Q: The target is a ricin B lectin domain-containing protein from Aspergillaceae, possibly just one domain of it: MKTFIALGALAALCQSAFGLTEGSYTIGSASLESNQVLSEIGQSNSPLGFSPINGDPSQTWLFTLAGSNNQRDFLIQNNLGSYINCGDEEGSPCLAGTREEVYTAELVGENSYQLVAKSSGYFLRADGGYLQLAGWDQTPNEEFVLLSTQ

The starting design is a 94-residue minibinder: SAVKKLNVKLTNEIGFISFRALQLGLTITDKELVDYFKKYYPDDVEDALKEYEESGDEEIEEYYEEAKEDVSDLLEKYGFSITFEEFLDLVLSN

Backbone model:
């Protein structure tokens, strides 16, 4: 007699969450044209924005695991050496900075993720061509397309 | 504040995972919700409760009451049968 153990909702979601591996990615927004990717545009501590993909180190983001016990928590650093720095406040702009801030990647579709600032629990949102912290709002503005550059 | 941060984390994550489960035609049980936060946010719960229990500040008490209200509303909205305090106790239990 075969016995099937029904998988719960979170077990199914957790199996999906193993889809993001350490590596380099471009970061697109589901709310923008597919060629717009997260870029360090200005000097250090400048706002991060979305620009046409061009292969520049400012648009290539290395995801490295930030902890031994959580396989979905990452440091996100571009090839210029800047981290994504969004602080702790709702509406806070995300800057190219030097702090090692941790982001949780939560799978929402094929190559699509929500990115949650682990320190505050706020989600990253693409808004007006820039990146900021926001509450979860069920929109494509909080969905990011991560495409491997390697 | 640890209590304020916990409120943000709980309300955003409970809302997200519950909505995601509904999109997939899945139902999250009370136990699954507790186990999710045991795995990913146990320190956040512990830090918030320590702040609440050790602080005499009226501001921290207000943040706790806000978290209780906000999280309780979400737990009810998505059909969970545990209370806010039961949830926190279970997340920290072994």

Where do they meet?

A: The binder's first helix lies across target strands and loops that include Glu106, Val108, Phe123 and Trp136. Its second helix reaches the target's N-terminal helix and the loop carrying Asn70 and Arg72. All structures and outcomes here are predictions, with no experimental affinity data behind them. Each step makes substitutions in the best binder so far, the template, and is compared with it.

Q: What does K9T do?

A: It underperforms in silico. Binder Lys9 hydrogen-bonds to the backbone of target Lys118 and Ser119 and rests against Ser120 and Gly121. Threonine is probably too short to do the same, though the variant has no reliable pose to inspect.

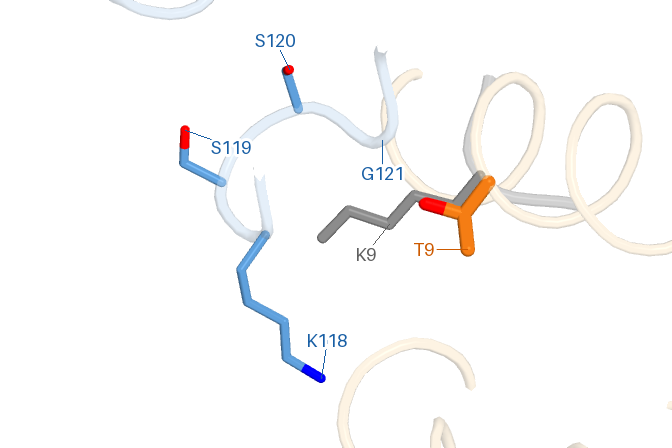
K9T beside target Lys118 to Gly121, with the old side chain gray, the new one orange and target residues blue. The close-ups each come from a single predicted structure, whose polar contacts are dashed; some don't hold up in repeat predictions, and the text doesn't count them.

Q: And N12S, E13Y and R20K together?

A: They underperform badly, leaving the binder's placement uncertain. In the template, Asn12 hydrogen-bonds to the backbone of target Gly121 and Trp136, and binder Arg20 to that of Val108, while binder Glu13 lies near target Glu106. Shorter side chains may miss those bonds, but no substitution is isolated.

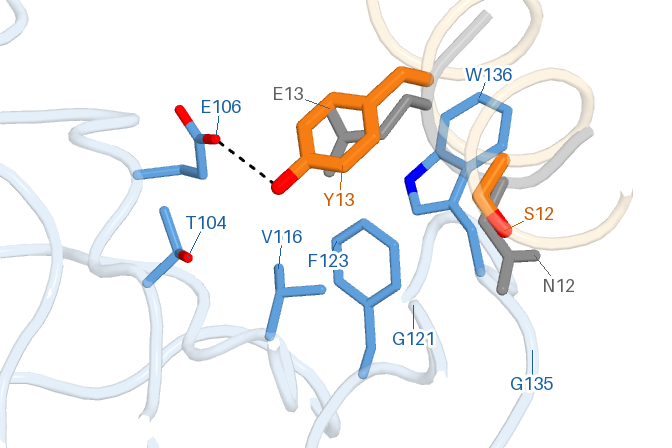
N12S and E13Y near target Glu106, Gly121 and Trp136.

Q: What about E13Y, L26F and E32F?

A: This set outperforms by a wide margin in silico and becomes the template. Binder Tyr13 replaces a like-charge pairing with a hydrogen bond to target Glu106, and packs against it and Val116. On the target's helix, binder Phe26 keeps the Ala9 contact and adds Leu13, while binder Phe32 trades Gly8, Ala9 and Leu10 for Leu13. Relieved repulsion and hydrophobic burial may both contribute.

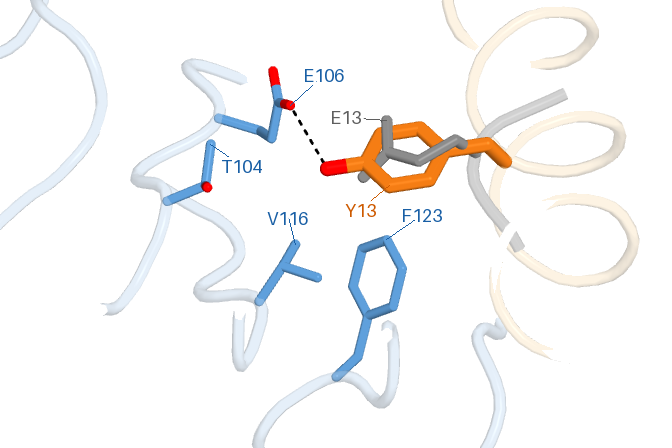
E13Y with target Glu106 and Val116.

Q: How does F16M fare?

A: It underperforms. Binder Phe16 nestles among target Glu106, Val108, Gln114, Phe123 and Trp136, whereas methionine retains only Trp136. A flat ring apparently fills this patch better than a thin, flexible chain.

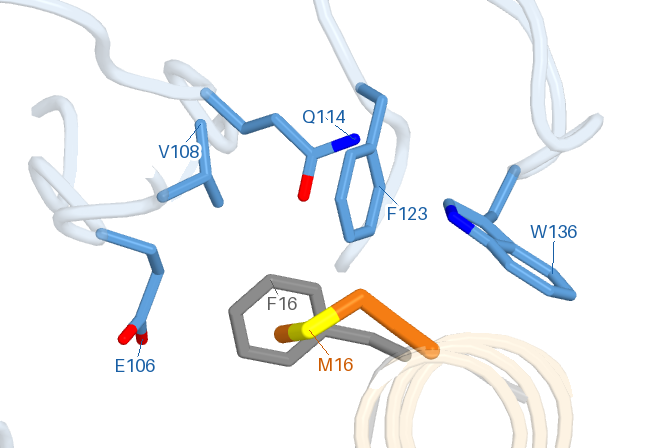
F16M among target Val108, Phe123 and Trp136.

Q: And Y13D?

A: It falls far below the template, with no dependable pose. Aspartate removes the ring that lies against target Val116 and puts negative charge back near Glu106, probably turning a hydrogen bond into repulsion.

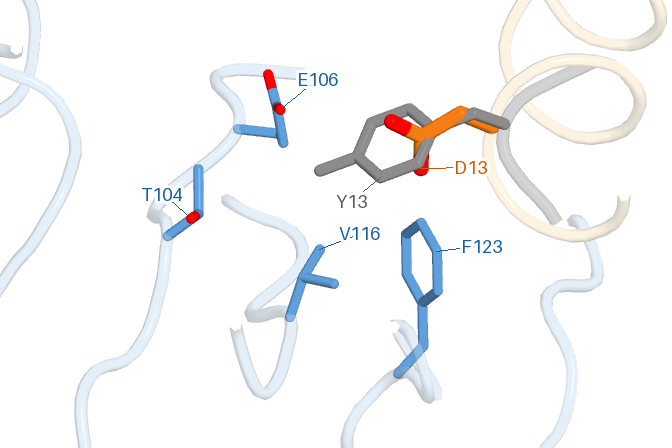
Y13D laid onto the earlier design's pose, near target Glu106 and Val116.

Q: What happens with N12S, F16Y and F19H?

A: The variant underperforms heavily and cannot be placed with confidence. Binder Asn12, Phe16 and Phe19 all touch target Trp136, so packing around that ring may suffer, but their separate effects are unknown.

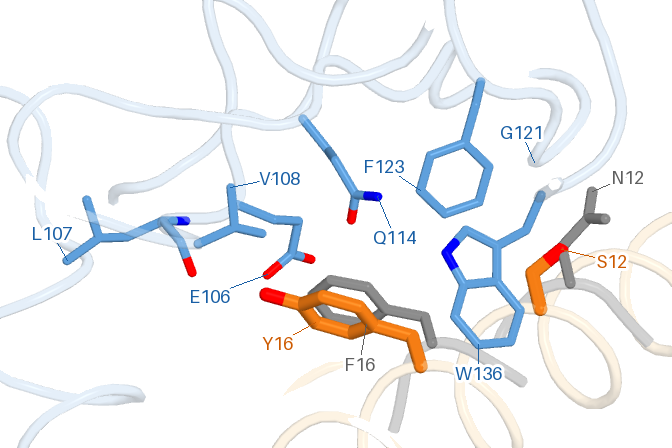
F16Y and N12S near target Val108, Phe123 and Trp136.

Q: What does I17V give?

A: A large drop in silico. Binder Ile17 only grazes target Leu13, and valine makes no lasting contact. Elsewhere, binder Tyr13 loses its hydrogen bond to target Glu106, and binder Lys9 its packing against Gly121. Target Arg72 gains a hydrogen bond from binder Tyr40 but also a like-charged neighbour, binder Lys39. The small local change does not explain a loss this size.

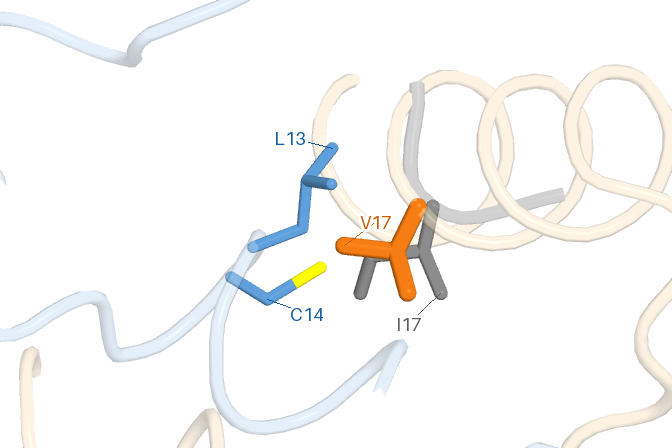
I17V beside target Leu13 and Cys14.

Q: How about Y13F, G25S and F26K?

A: Together they underperform sharply. Binder Phe13 loses tyrosine's contacts with target Glu106 and Val116, and binder Lys26 leaves target Ala9 and Leu13. Position 25 has no stable contact either way, though binder Ile17 picks up target Leu10. The missing hydroxyl and a charge beside a hydrophobic patch are both plausible causes.

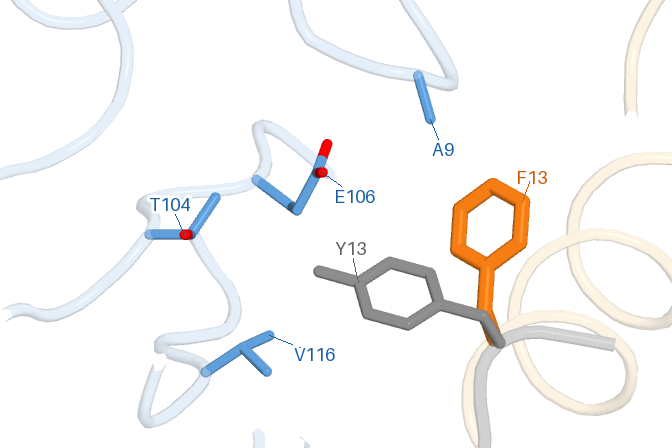
Y13F with target Glu106 and Val116.

Q: And F16Y, F19P and Y40L?

A: These also underperform greatly, and no trustworthy pose emerges. The template's Phe16 and Phe19 lean on target Trp136, and its Tyr40 on target Asn70 and Arg72. Proline may distort the first helix, though the other substitutions could matter too.

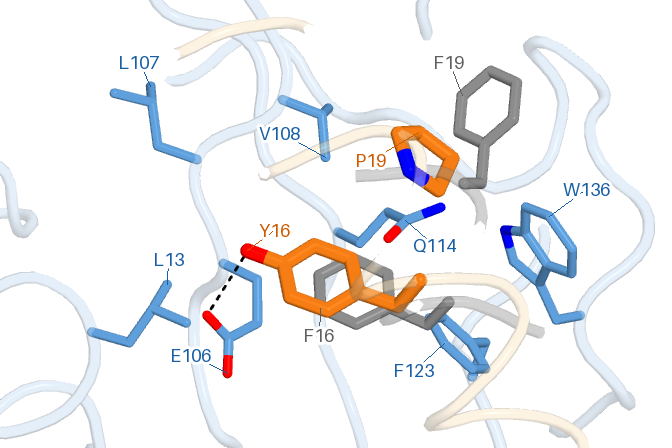
F16Y and F19P near target Val108, Phe123 and Trp136.

Q: What does Y40N do?

A: It outperforms in silico and is carried forward. Where binder Tyr40 packs against target Asn70 and Arg72, Asn40 hydrogen-bonds to both, and its backbone bonds to target Lys118. A compact amide seems to suit this polar loop. Binder Tyr41 also engages Lys118, and binder Lys5 gains a salt bridge to target Asp88, while binder Lys9 gives up its Lys118 bond and Gly121 packing.

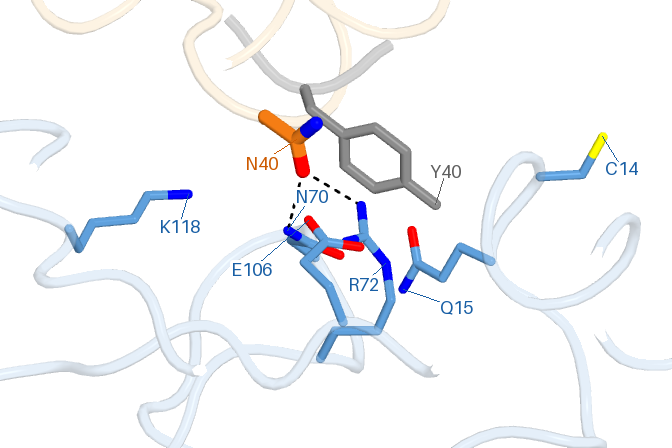
Y40N with target Asn70, Arg72 and Lys118.

Q: How do N12E, Y13R and L24Y fare?

A: Far worse than the new template, with the pose unresolved. Glutamate cannot donate hydrogen bonds to the target backbone as binder Asn12 can. Arginine might complement target Glu106 but lacks tyrosine's ring, and enlarging binder Leu24 may crowd target Ala6 and Ala9. Any of these could be responsible.

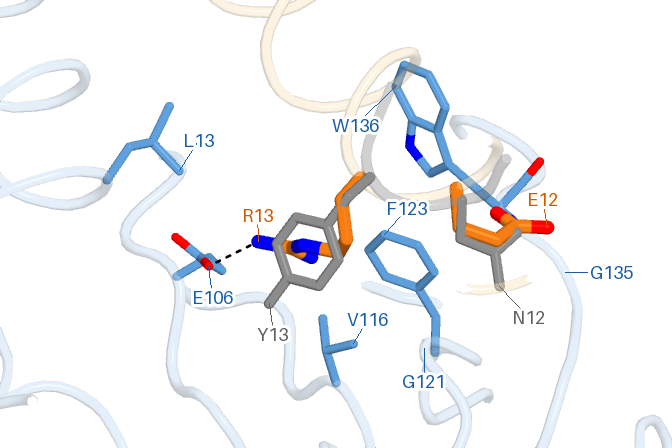
N12E and Y13R near target Glu106, Gly121 and Trp136.

Q: And V8M?

A: On its own, it underperforms severely. Binder Val8 sits against target Gly121 and Tyr122. Methionine may be too long for so close an approach, although its placement is too uncertain to tell.

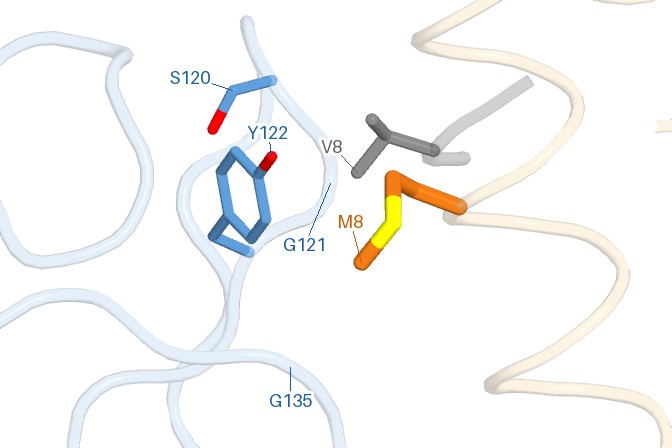
V8M beside target Gly121 and Tyr122.

Q: What about R20P, N40Y and G56D?

A: The combination underperforms by a wide margin and yields no credible pose. It removes the binder side chains that hydrogen-bond to target Val108, Asn70 and Arg72, and puts proline in a helix, all plausible costs. Binder Gly56 has no regular target contact to lose.

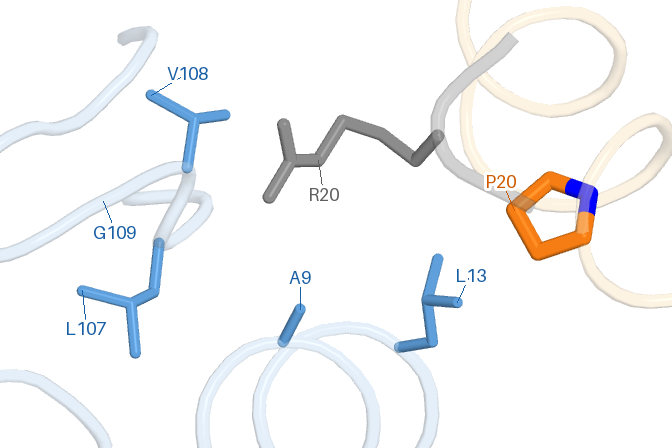
R20P laid onto the earlier design's pose, near target Leu13 and Val108.

Q: What does I17V do on the template carrying Asn40?

A: It roughly ties, so Ile17 stays. Valine loses isoleucine's packing against target Leu13 at little apparent cost. Given the earlier drop, its effect seems to depend on the surrounding design, or on variability in the predictions.

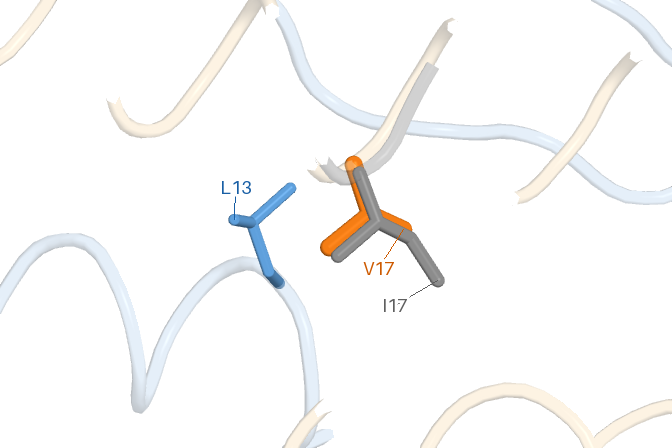
I17V beside target Leu13.

Q: And K9D, N12G and K39A?

A: They underperform steeply, without a settled pose. Binder Lys9 and Asn12 hydrogen-bond to target backbone at Ser119, Gly121 and Trp136, while binder Lys39 merely brushes target Gln15, Asn69 and Asn70. Losing the two donors may matter, as may glycine's tendency to loosen helices.

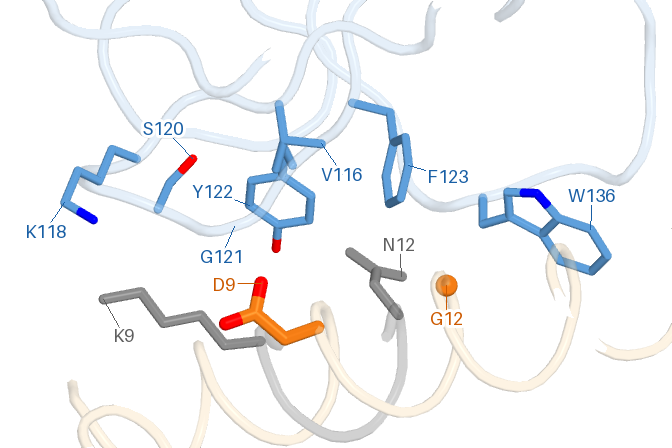
N12G and K9D near target Lys118, Gly121 and Trp136.

Q: How does K9Q fare?

A: It underperforms strongly in silico. Binder Lys9 bonds to the backbone of target Ser119 and packs against Ser120, but glutamine only skims that loop. Binder Lys5 swaps its salt bridge to target Asp88 for packing against those serines, and binder Tyr41 lets go of target Lys118. Alongside K9T, this suggests that lysine's reach and positive charge suit the site.

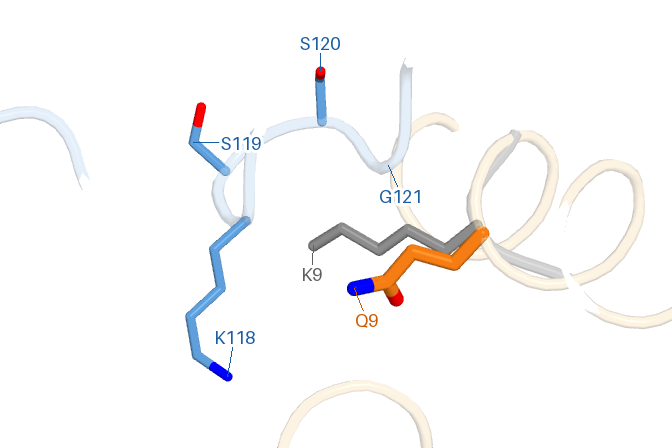
K9Q beside target Lys118 to Gly121.

Q: Which design is best overall?

A: The one carrying E13Y, L26F, E32F and Y40N, which far outperforms the start in silico and has a confidently predicted interface: SAVKKLNVKLTNYIGFISFRALQLGFTITDKFLVDYFKKNYPDDVEDALKEYEESGDEEIEEYYEEAKEDVSDLLEKYGFSITFEEFLDLVLSN

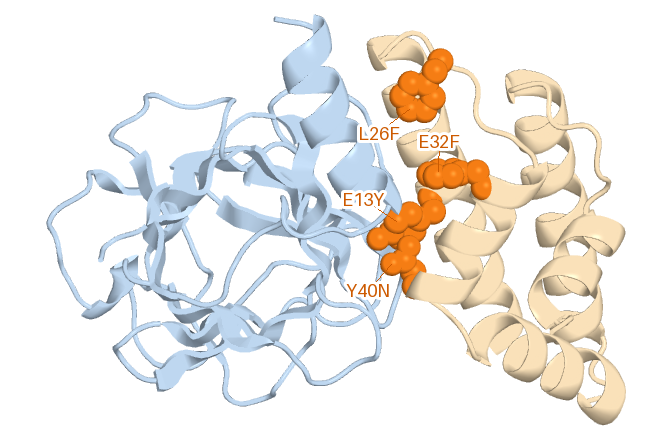
The final complex, with the target pale blue, the binder pale orange and side chains that differ from the start as orange spheres.

Q: What does this target want from a binder?

A: Along the binder's first helix, the predictions favor compact Val8 against target Gly121 and Tyr122, a long, positive Lys9 reaching target Ser119, and aromatic Phe16 beside target Phe123 and Trp136. At position 13 they favor tyrosine, offering a ring and a hydrogen bond to target Glu106. Binder Asn12 and Arg20 bond to target backbone and Phe19 covers Trp136, although these three change only in combinations.

On the second helix, they favor a small amide, Asn40, facing target Asn70 and Arg72. Binder Phe32 covers target Leu13 and Cys14, but its own benefit is not isolated, and binder Phe26 is absent from the final contacts.

They disfavor an acid facing target Glu106, a longer side chain at binder position 8, a shorter one at 9 and loss of the ring at 16. Less directly, they also argue against replacing Asn12 or putting proline in the first helix.